# Side-chain requirements for a minibinder against a Pentapetalae protein annotated as angiotensin-converting enzyme 2

A binder at this site has to cover a mostly helical surface on which nonpolar side chains lie close to charged ones. Burying the first kind is generally favorable, whereas stripping water from the second carries a cost. The target is a Pentapetalae sequence annotated as angiotensin-converting enzyme 2, possibly a single domain of that protein, and the binder has 68 residues and three helices.

Target sequence: MTRQTMICGTAVVLLVHRLIEECLIFNMSKEECMEALSKHANIMPAITSTVWCELEKENKDFFEAYKNTRKEHQTQMVSSSSQKVIPP

Starting binder sequence: MSARERRRLFLRMMGGASLAERRRARREFRREAVELMRAVIAARNGVSVEEVSDEYAMSIIRRIFGEA

A model of the two together, with the target as the first chain:
Amino acid sequence: MTRQTMICGTAVVLLVHRLIEECLIFNMSKEECMEALSKHANIMPAITSTVWCELEKENKDFFEAYKNTRKEHQTQMVSSSSQKVIPP
Amino acid sequence: MSARERRRLFLRMMGGASLAERRRARREFRREAVELMRAVIAARNGVSVEEVSDEYAMSIIRRIFGEA
Repeated sequence: MTRQTMICGTAVVLLVHRLIEECLIFNMSKEECMEALSKHANIMPAITSTVWCELEKENKDFFEAYKNTRKEHQTQMVSSSSQKVIPP
Repeated sequence: MSARERRRLFLRMMGGASLAERRRARREFRREAVELMRAVIAARNGVSVEEVSDEYAMSIIRRIFGEA
């Protein structure tokens, strides 16, 4: 195994970890993250999926809330401005 | 960076702090992502990281997030 190969593999995993954390801020699903990283950064989706799952294990409460929020945004009007009749 | 340190930054970015703190944490996190992206590109092309610009790496990251 060359030094370049080892460095690339480690850096890719760390990069994916950082990118997923930002993907969550942008309300991206696991599948959207996998596609975007593959398309634009040429990262194997399997790597992204693995890192995503590790993050879920370390942050279960956050990801449970995140999944519920994403489901509501996809099919419900919870993000609708109709809920903003009262000024903050 | 340890897993706990990454979690602390993640929680800061997601809303455990003021708007100004979240913007600063996001900038710091993006800077780290740029450095790692440069390292991955450099390794793939067999060049040193100094030969991969911050702007090129940032452009890839912006495309991932649809920022233009």

All structures and outcomes described here are computational predictions, untested by experiment. Each mutant is made from, and compared with, the best design so far, called the reference. The starting binder is the first reference.

## 1. I64S and F65W

Both mutations lie in binder helix 3. I64 rests against target L19, A36, L37 and H40, and F65 against target L19, E22, C23, F26 and M28. Computationally, the binder carrying I64S and F65W binds very unfavorably compared with the reference, which is retained.

The mutant cannot be placed reliably on the target. Serine probably leaves a nonpolar surface uncovered, and tryptophan may be too large for the space phenylalanine fills, but the two effects cannot be separated.

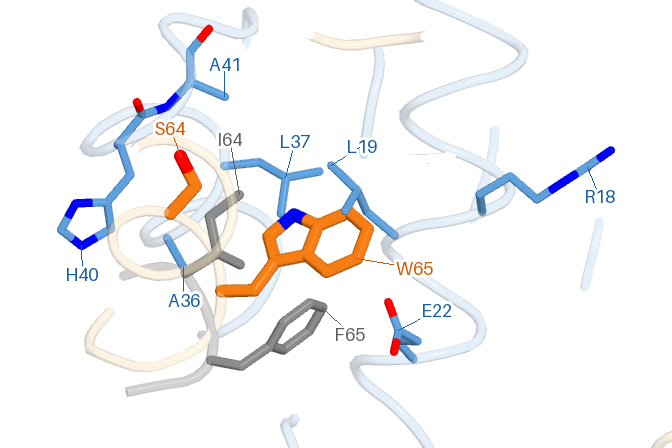
I64S and F65W laid onto the reference pose near target L19, E22, L37 and H40, with old side chains gray, new ones orange and target residues blue. Each close-up shows one of several predicted models, with close polar atoms joined by dashes; some don't hold up in repeat predictions, and the text doesn't count them.

## 2. L19P

Binder L19, in helix 2, makes no persistent contact with the target. For the binder carrying L19P, the predicted association is on par with that of the reference, and the mutation is not carried forward.

P19 also stays clear of the target, which may explain the tolerance. Elsewhere, binder R7 gains a salt bridge to target E58, while binder E67 approaches the like charge of target E22.

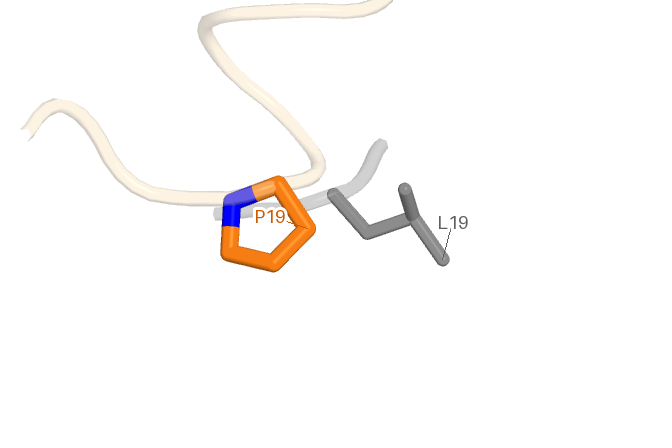
L19P in the binder, with no target residue near enough to be drawn.

## 3. F29L

F29, in binder helix 2, lies against target R18. The predicted annotation for F29L is affinity-enhancing, and this mutant becomes the reference.

L29 lies against the same arginine, so the contacts alone do not explain the gain. The smaller leucine may fit along the aliphatic part of R18 more easily than a rigid ring does.

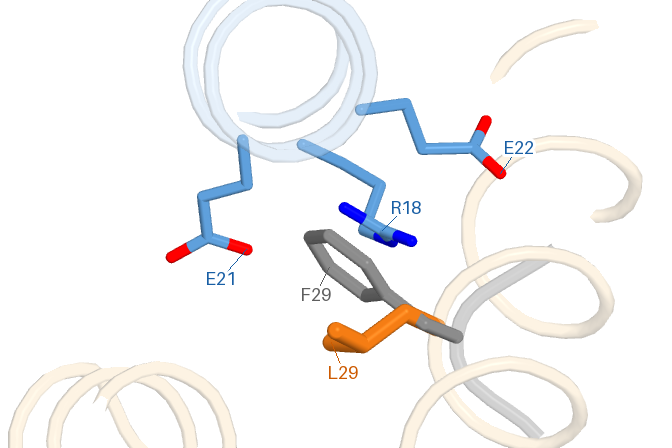
F29L beside target R18, E21 and E22.

## 4. R44L and R63H

Binder R44, in helix 2, hydrogen-bonds to the backbone of target A41 and N42 and leans on N42. Binder R63, in helix 3, touches target H40. Of the two, the reference and the R44L/R63H mutant, the better predicted binder is the reference.

L44 contacts target C8 and cannot form the side-chain hydrogen bonds of arginine. H63 stays against target H40 and makes a backbone hydrogen bond to it, while binder I60 loses contact with H40. The missing R44 bonds are a plausible cause, although neither mutation is tested alone.

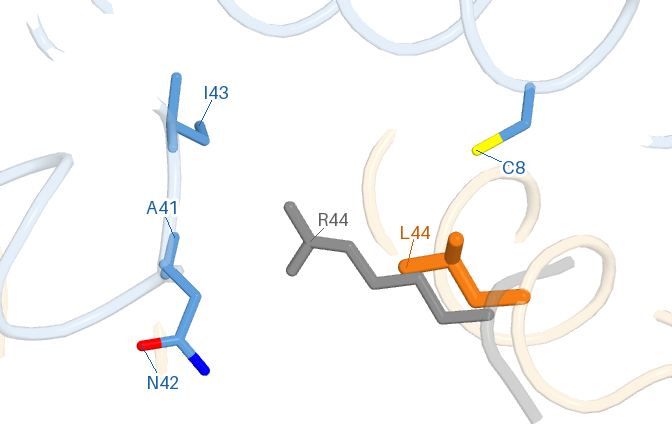
R44L beside target C8, A41, N42 and I43.

## 5. L36H

L36, in binder helix 2, sits against target L14, L15 and R18. Computationally, the binder carrying L36H binds far less favorably than the reference, and the mutation is discarded.

No dependable bound arrangement emerges. The two target leucines offer no side-chain hydrogen-bond partners, so burying a polar imidazole against them is probably costly.

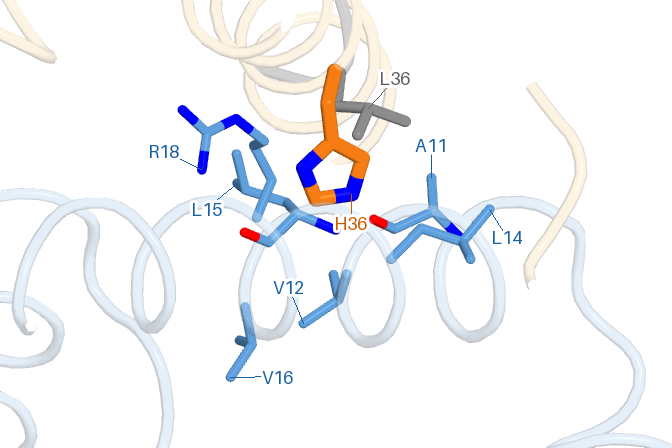
L36H laid onto the reference pose near target A11, L14, L15 and R18.

## 6. R26V and L36Y

In binder helix 2, R26 contacts target I25, and L36 contacts target L14, L15 and R18. For the binder carrying R26V and L36Y, the modelled association is strongly disfavored relative to the reference, which stands.

The position of the mutant is too uncertain to assign contacts. As with histidine, a ring bearing a polar group may suit position 36 poorly, though shortening residue 26 could also contribute.

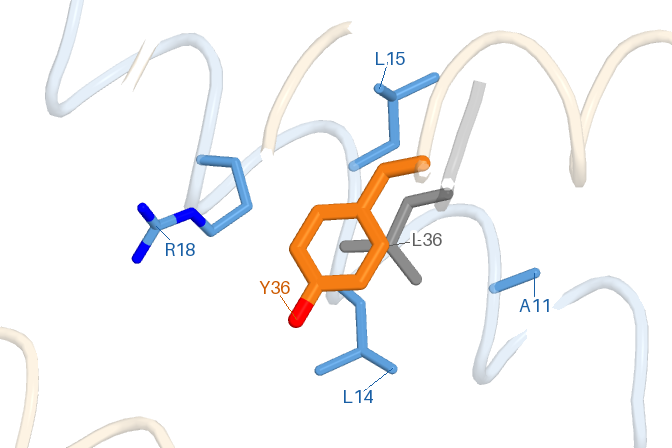
L36Y with target A11, L14, L15 and R18.

## 7. A68P

A68 ends the binder's C-terminal loop and has no lasting contact with the target. The predicted annotation for A68P is affinity-enhancing, and it joins F29L in the reference.

P68 has no lasting contact either, leaving the gain unexplained by the interface. Proline restricts the backbone and might steady the tail that follows helix 3.

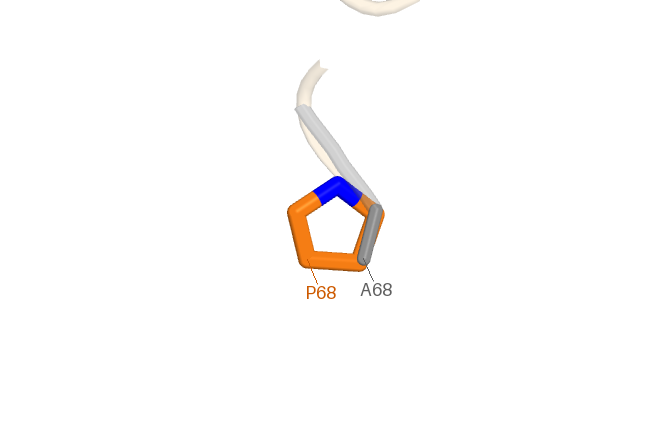
A68P in the binder, with no target residue within drawing distance.

## 8. M37I and I64Q

Binder M37, in helix 2, touches target L15, while binder I64, in helix 3, covers target L19, A36, L37 and H40. Between the reference and the M37I/I64Q mutant, the better predicted binder is by far the reference.

The calculation does not settle on a trustworthy complex. Both mutants with a polar residue at position 64 behave this way, suggesting that this patch needs a nonpolar partner, but each carries a second mutation.

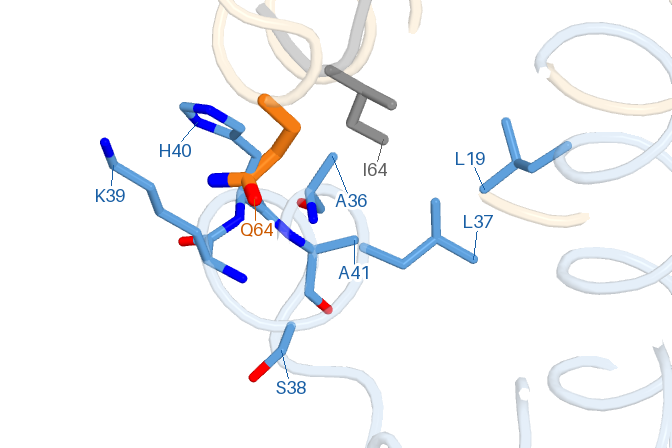
I64Q laid onto the reference pose near target L19, A36, L37 and H40.

## 9. R26F and L29W

On neighboring turns of binder helix 2, R26 meets target I25, and L29 now meets target R18, E21 and E22. Computationally, the binder carrying R26F and L29W binds much less favorably than the reference, and neither mutation is kept.

F26 contacts target E22 and F26 in place of I25. W29 lies against target R18 and E21 and makes a backbone hydrogen bond to R18, but does not touch E22. Large rings may crowd this charged stretch or shield it from water. That agrees with the earlier preference for leucine over phenylalanine at 29, without isolating either mutation.

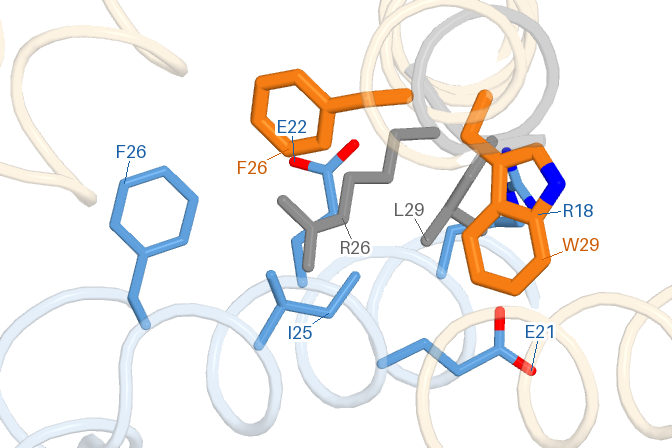
R26F and L29W beside target R18, E21, E22, I25 and F26.

## 10. L29P

Binder L29 lies within helix 2, facing target R18, E21 and E22. For the binder carrying L29P, the predicted association is heavily disfavored relative to the reference, so leucine stays.

P29 makes no stable target contact, and the binder shifts. Binder R6 leaves target R18, binder R26 moves from target I25 to F26, and binder I61 picks up target L19. Proline lacks the amide hydrogen needed for helical hydrogen bonding, so it probably distorts the helix as well as removing the leucine contacts.

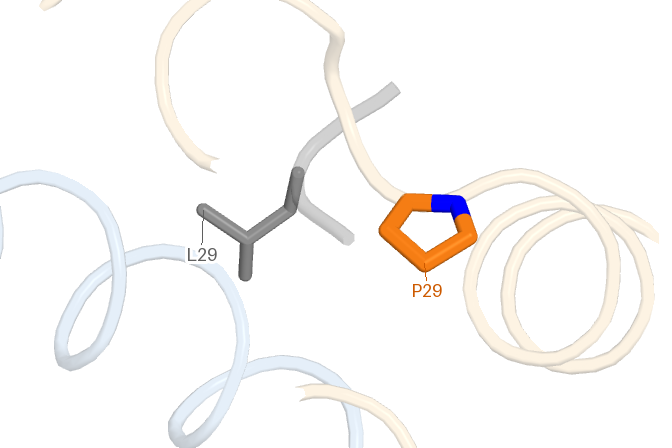
L29P with the reference binder laid onto the mutant's pose and no target residues drawn.

## 11. M37I

This mutant changes only M37, the binder helix 2 residue that touches target L15. The predicted annotation for M37I is affinity-reducing, and the reference is unchanged.

I37 still touches L15, so the difference may lie in shape, since β-branched isoleucine is shorter and less adaptable than methionine. The loss is smaller than in mutant 8, which implies that I64Q adds a penalty of its own there.

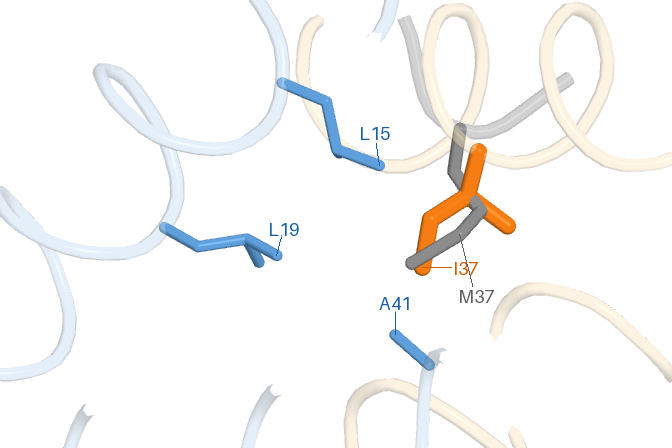
M37I beside target L15, L19 and A41.

## 12. E32I

E32, in binder helix 2, lies along target R18 and forms a salt bridge with it. Of the reference and the E32I mutant, the better predicted binder is the reference, by a wide margin.

I32 touches R18 but cannot pair with its charge. Binder R6 also withdraws from that arginine, and binder I64 loses target L19. Covering R18 without supplying a countercharge is the likely cost.

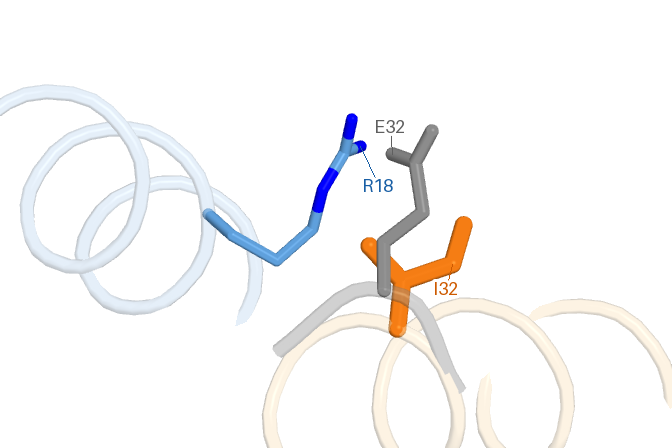
E32I beside target R18.

## 13. E32W

Tryptophan now replaces binder E32, the salt-bridge partner of target R18. Computationally, the binder carrying E32W binds unfavorably compared with the reference, and glutamate is retained.

W32 rests on R18 without a salt bridge. The charge of binder R6 is no longer near R18, and binder I64 again loses target L19. The penalty is milder than with isoleucine, perhaps because an indole can offer arginine a cation–π interaction as partial compensation.

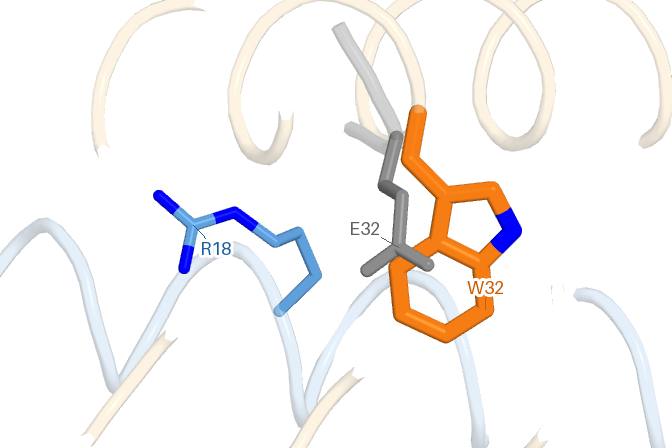
E32W beside target R18.

## 14. R7G and A39L

Binder R7, in helix 1, only grazes target E58, and binder A39, in helix 2, has no regular target contact. For the binder carrying R7G and A39L, the predicted association is favored over that of the reference, and both mutations are carried forward.

G7 makes marginal contact with target R18 and E21, L39 just reaches target A11, and binder R4 now settles against target E58. Removing R7 may make room for R4, while leucine may extend the nonpolar face of helix 2. The gain cannot be assigned to either mutation alone.

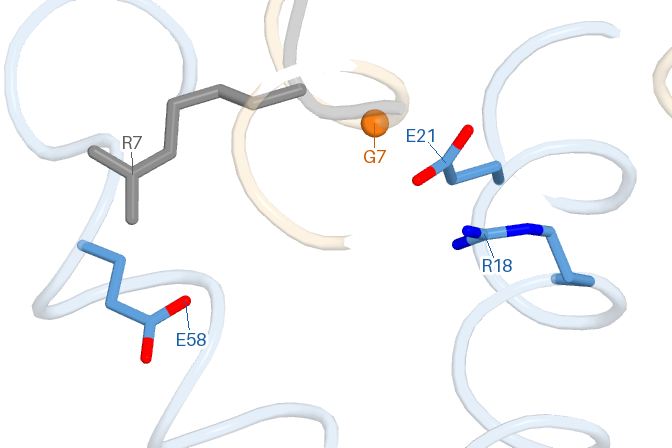
R7G with target R18, E21 and E58.

## 15. F65A

The ring of F65, in binder helix 3, sits among target L19, E22, C23, F26 and M28. The predicted annotation for F65A is strongly affinity-reducing, and the reference keeps phenylalanine.

A65 reaches only target F26. Binder R4 loses target E58, binder L29 loses target E22, and binder R63 loses its backbone hydrogen bond to target H40. A new salt bridge from binder R26 to target E22 and a contact from binder M37 to target L19 do not compensate. Alanine probably leaves a largely hydrophobic pocket unfilled.

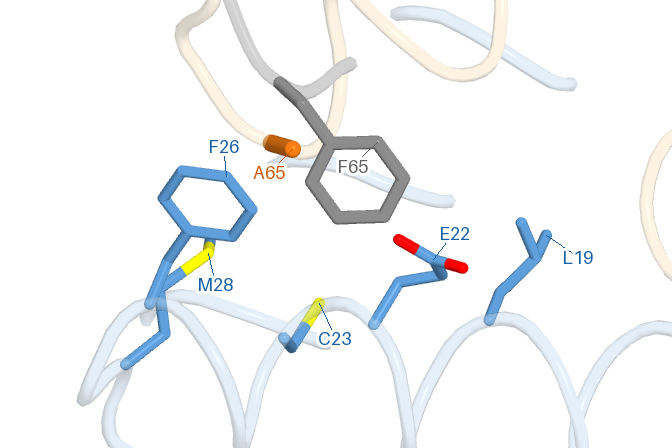
F65A with target L19, E22, C23, F26 and M28.

## 16. I60V and R63K

In binder helix 3, I60 touches target A41, and R63 lies against target H40 and makes a backbone hydrogen bond to it. Of the reference and the I60V/R63K mutant, neither is predicted to be the better binder, so the reference stays.

V60 and K63 reproduce these contacts, although binder R4 loses target E58 and binder M14 loses target I25. The tolerance probably reflects conserved chemistry, with one side chain still aliphatic and the other still long and cationic.

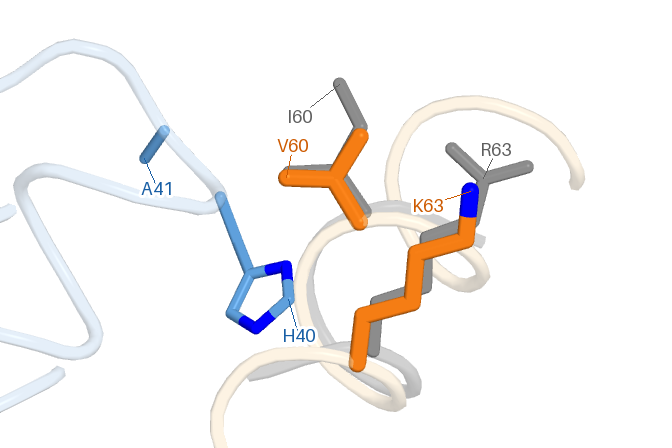
I60V and R63K beside target H40 and A41.

## 17. R26W and E32V

In binder helix 2, R26 rests on target I25, and E32 pairs with the charge of target R18. Computationally, the binder carrying R26W and E32V binds far less favorably than the reference, and both mutations are dropped.

No reliable binding geometry is obtained. Valine cannot form the salt bridge, a likely penalty given the other results at position 32. Tryptophan may add to it, but position 26 is never mutated alone.

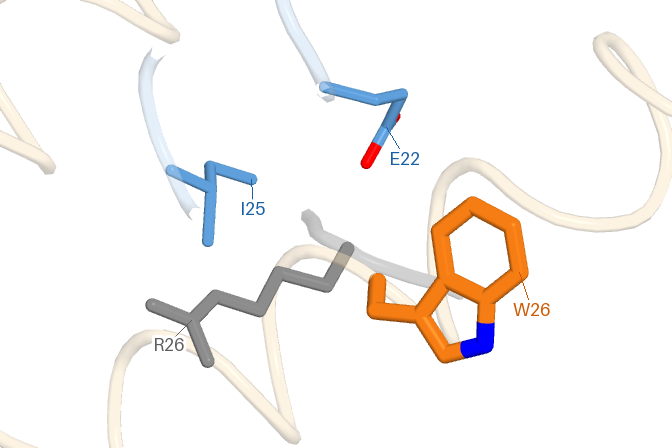
R26W with target E22 and I25.

## The final design and what the target favors

The best design is mutant 14, which carries R7G, F29L, A39L and A68P. It is predicted to bind far better than the starting binder, and its interface is modelled with confidence.

Final binder sequence: MSARERGRLFLRMMGGASLAERRRARRELRREAVELMRLVIAARNGVSVEEVSDEYAMSIIRRIFGEP

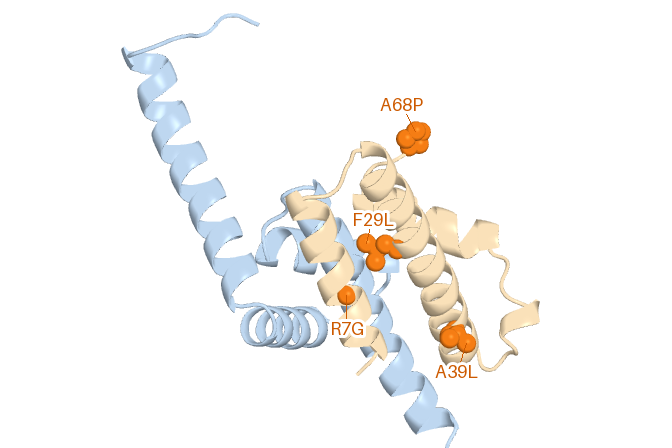
The final complex, with the target pale blue, the binder pale orange and side chains that differ from the start shown as orange spheres.

The predictions favor a nonpolar core supplied by binder helices 2 and 3. Helix 3 should offer phenylalanine at 65 for the pocket around target L19, C23, F26 and M28, and an aliphatic residue at 64 for target L19, A36, L37 and H40. On helix 2, leucine at 36 and flexible methionine at 37 suit the surface around target L15. Binder V40 and A43 extend this face toward target C8, although neither is varied.

Around the core, the predictions favor glutamate at binder position 32, paired with target R18, and leucine at 29. Binder R44, which bonds to the target backbone, and R26 appear worth keeping, on evidence from double mutants only. Salt bridges from binder R30 to target E22 and from binder R4 to target E58 are modelled but not probed, as are the contacts of binder L11 with target N59 and F62 and of binder M14 with target I25. Positions 60 and 63 accept a conservative pair of replacements, and peripheral positions can yield gains with little direct contact.

The changes to avoid, according to these predictions, are polar residues at 36 or 64, truncation at 65, isoleucine at 37, loss of the negative charge at 32, and proline or a bulky ring at 29.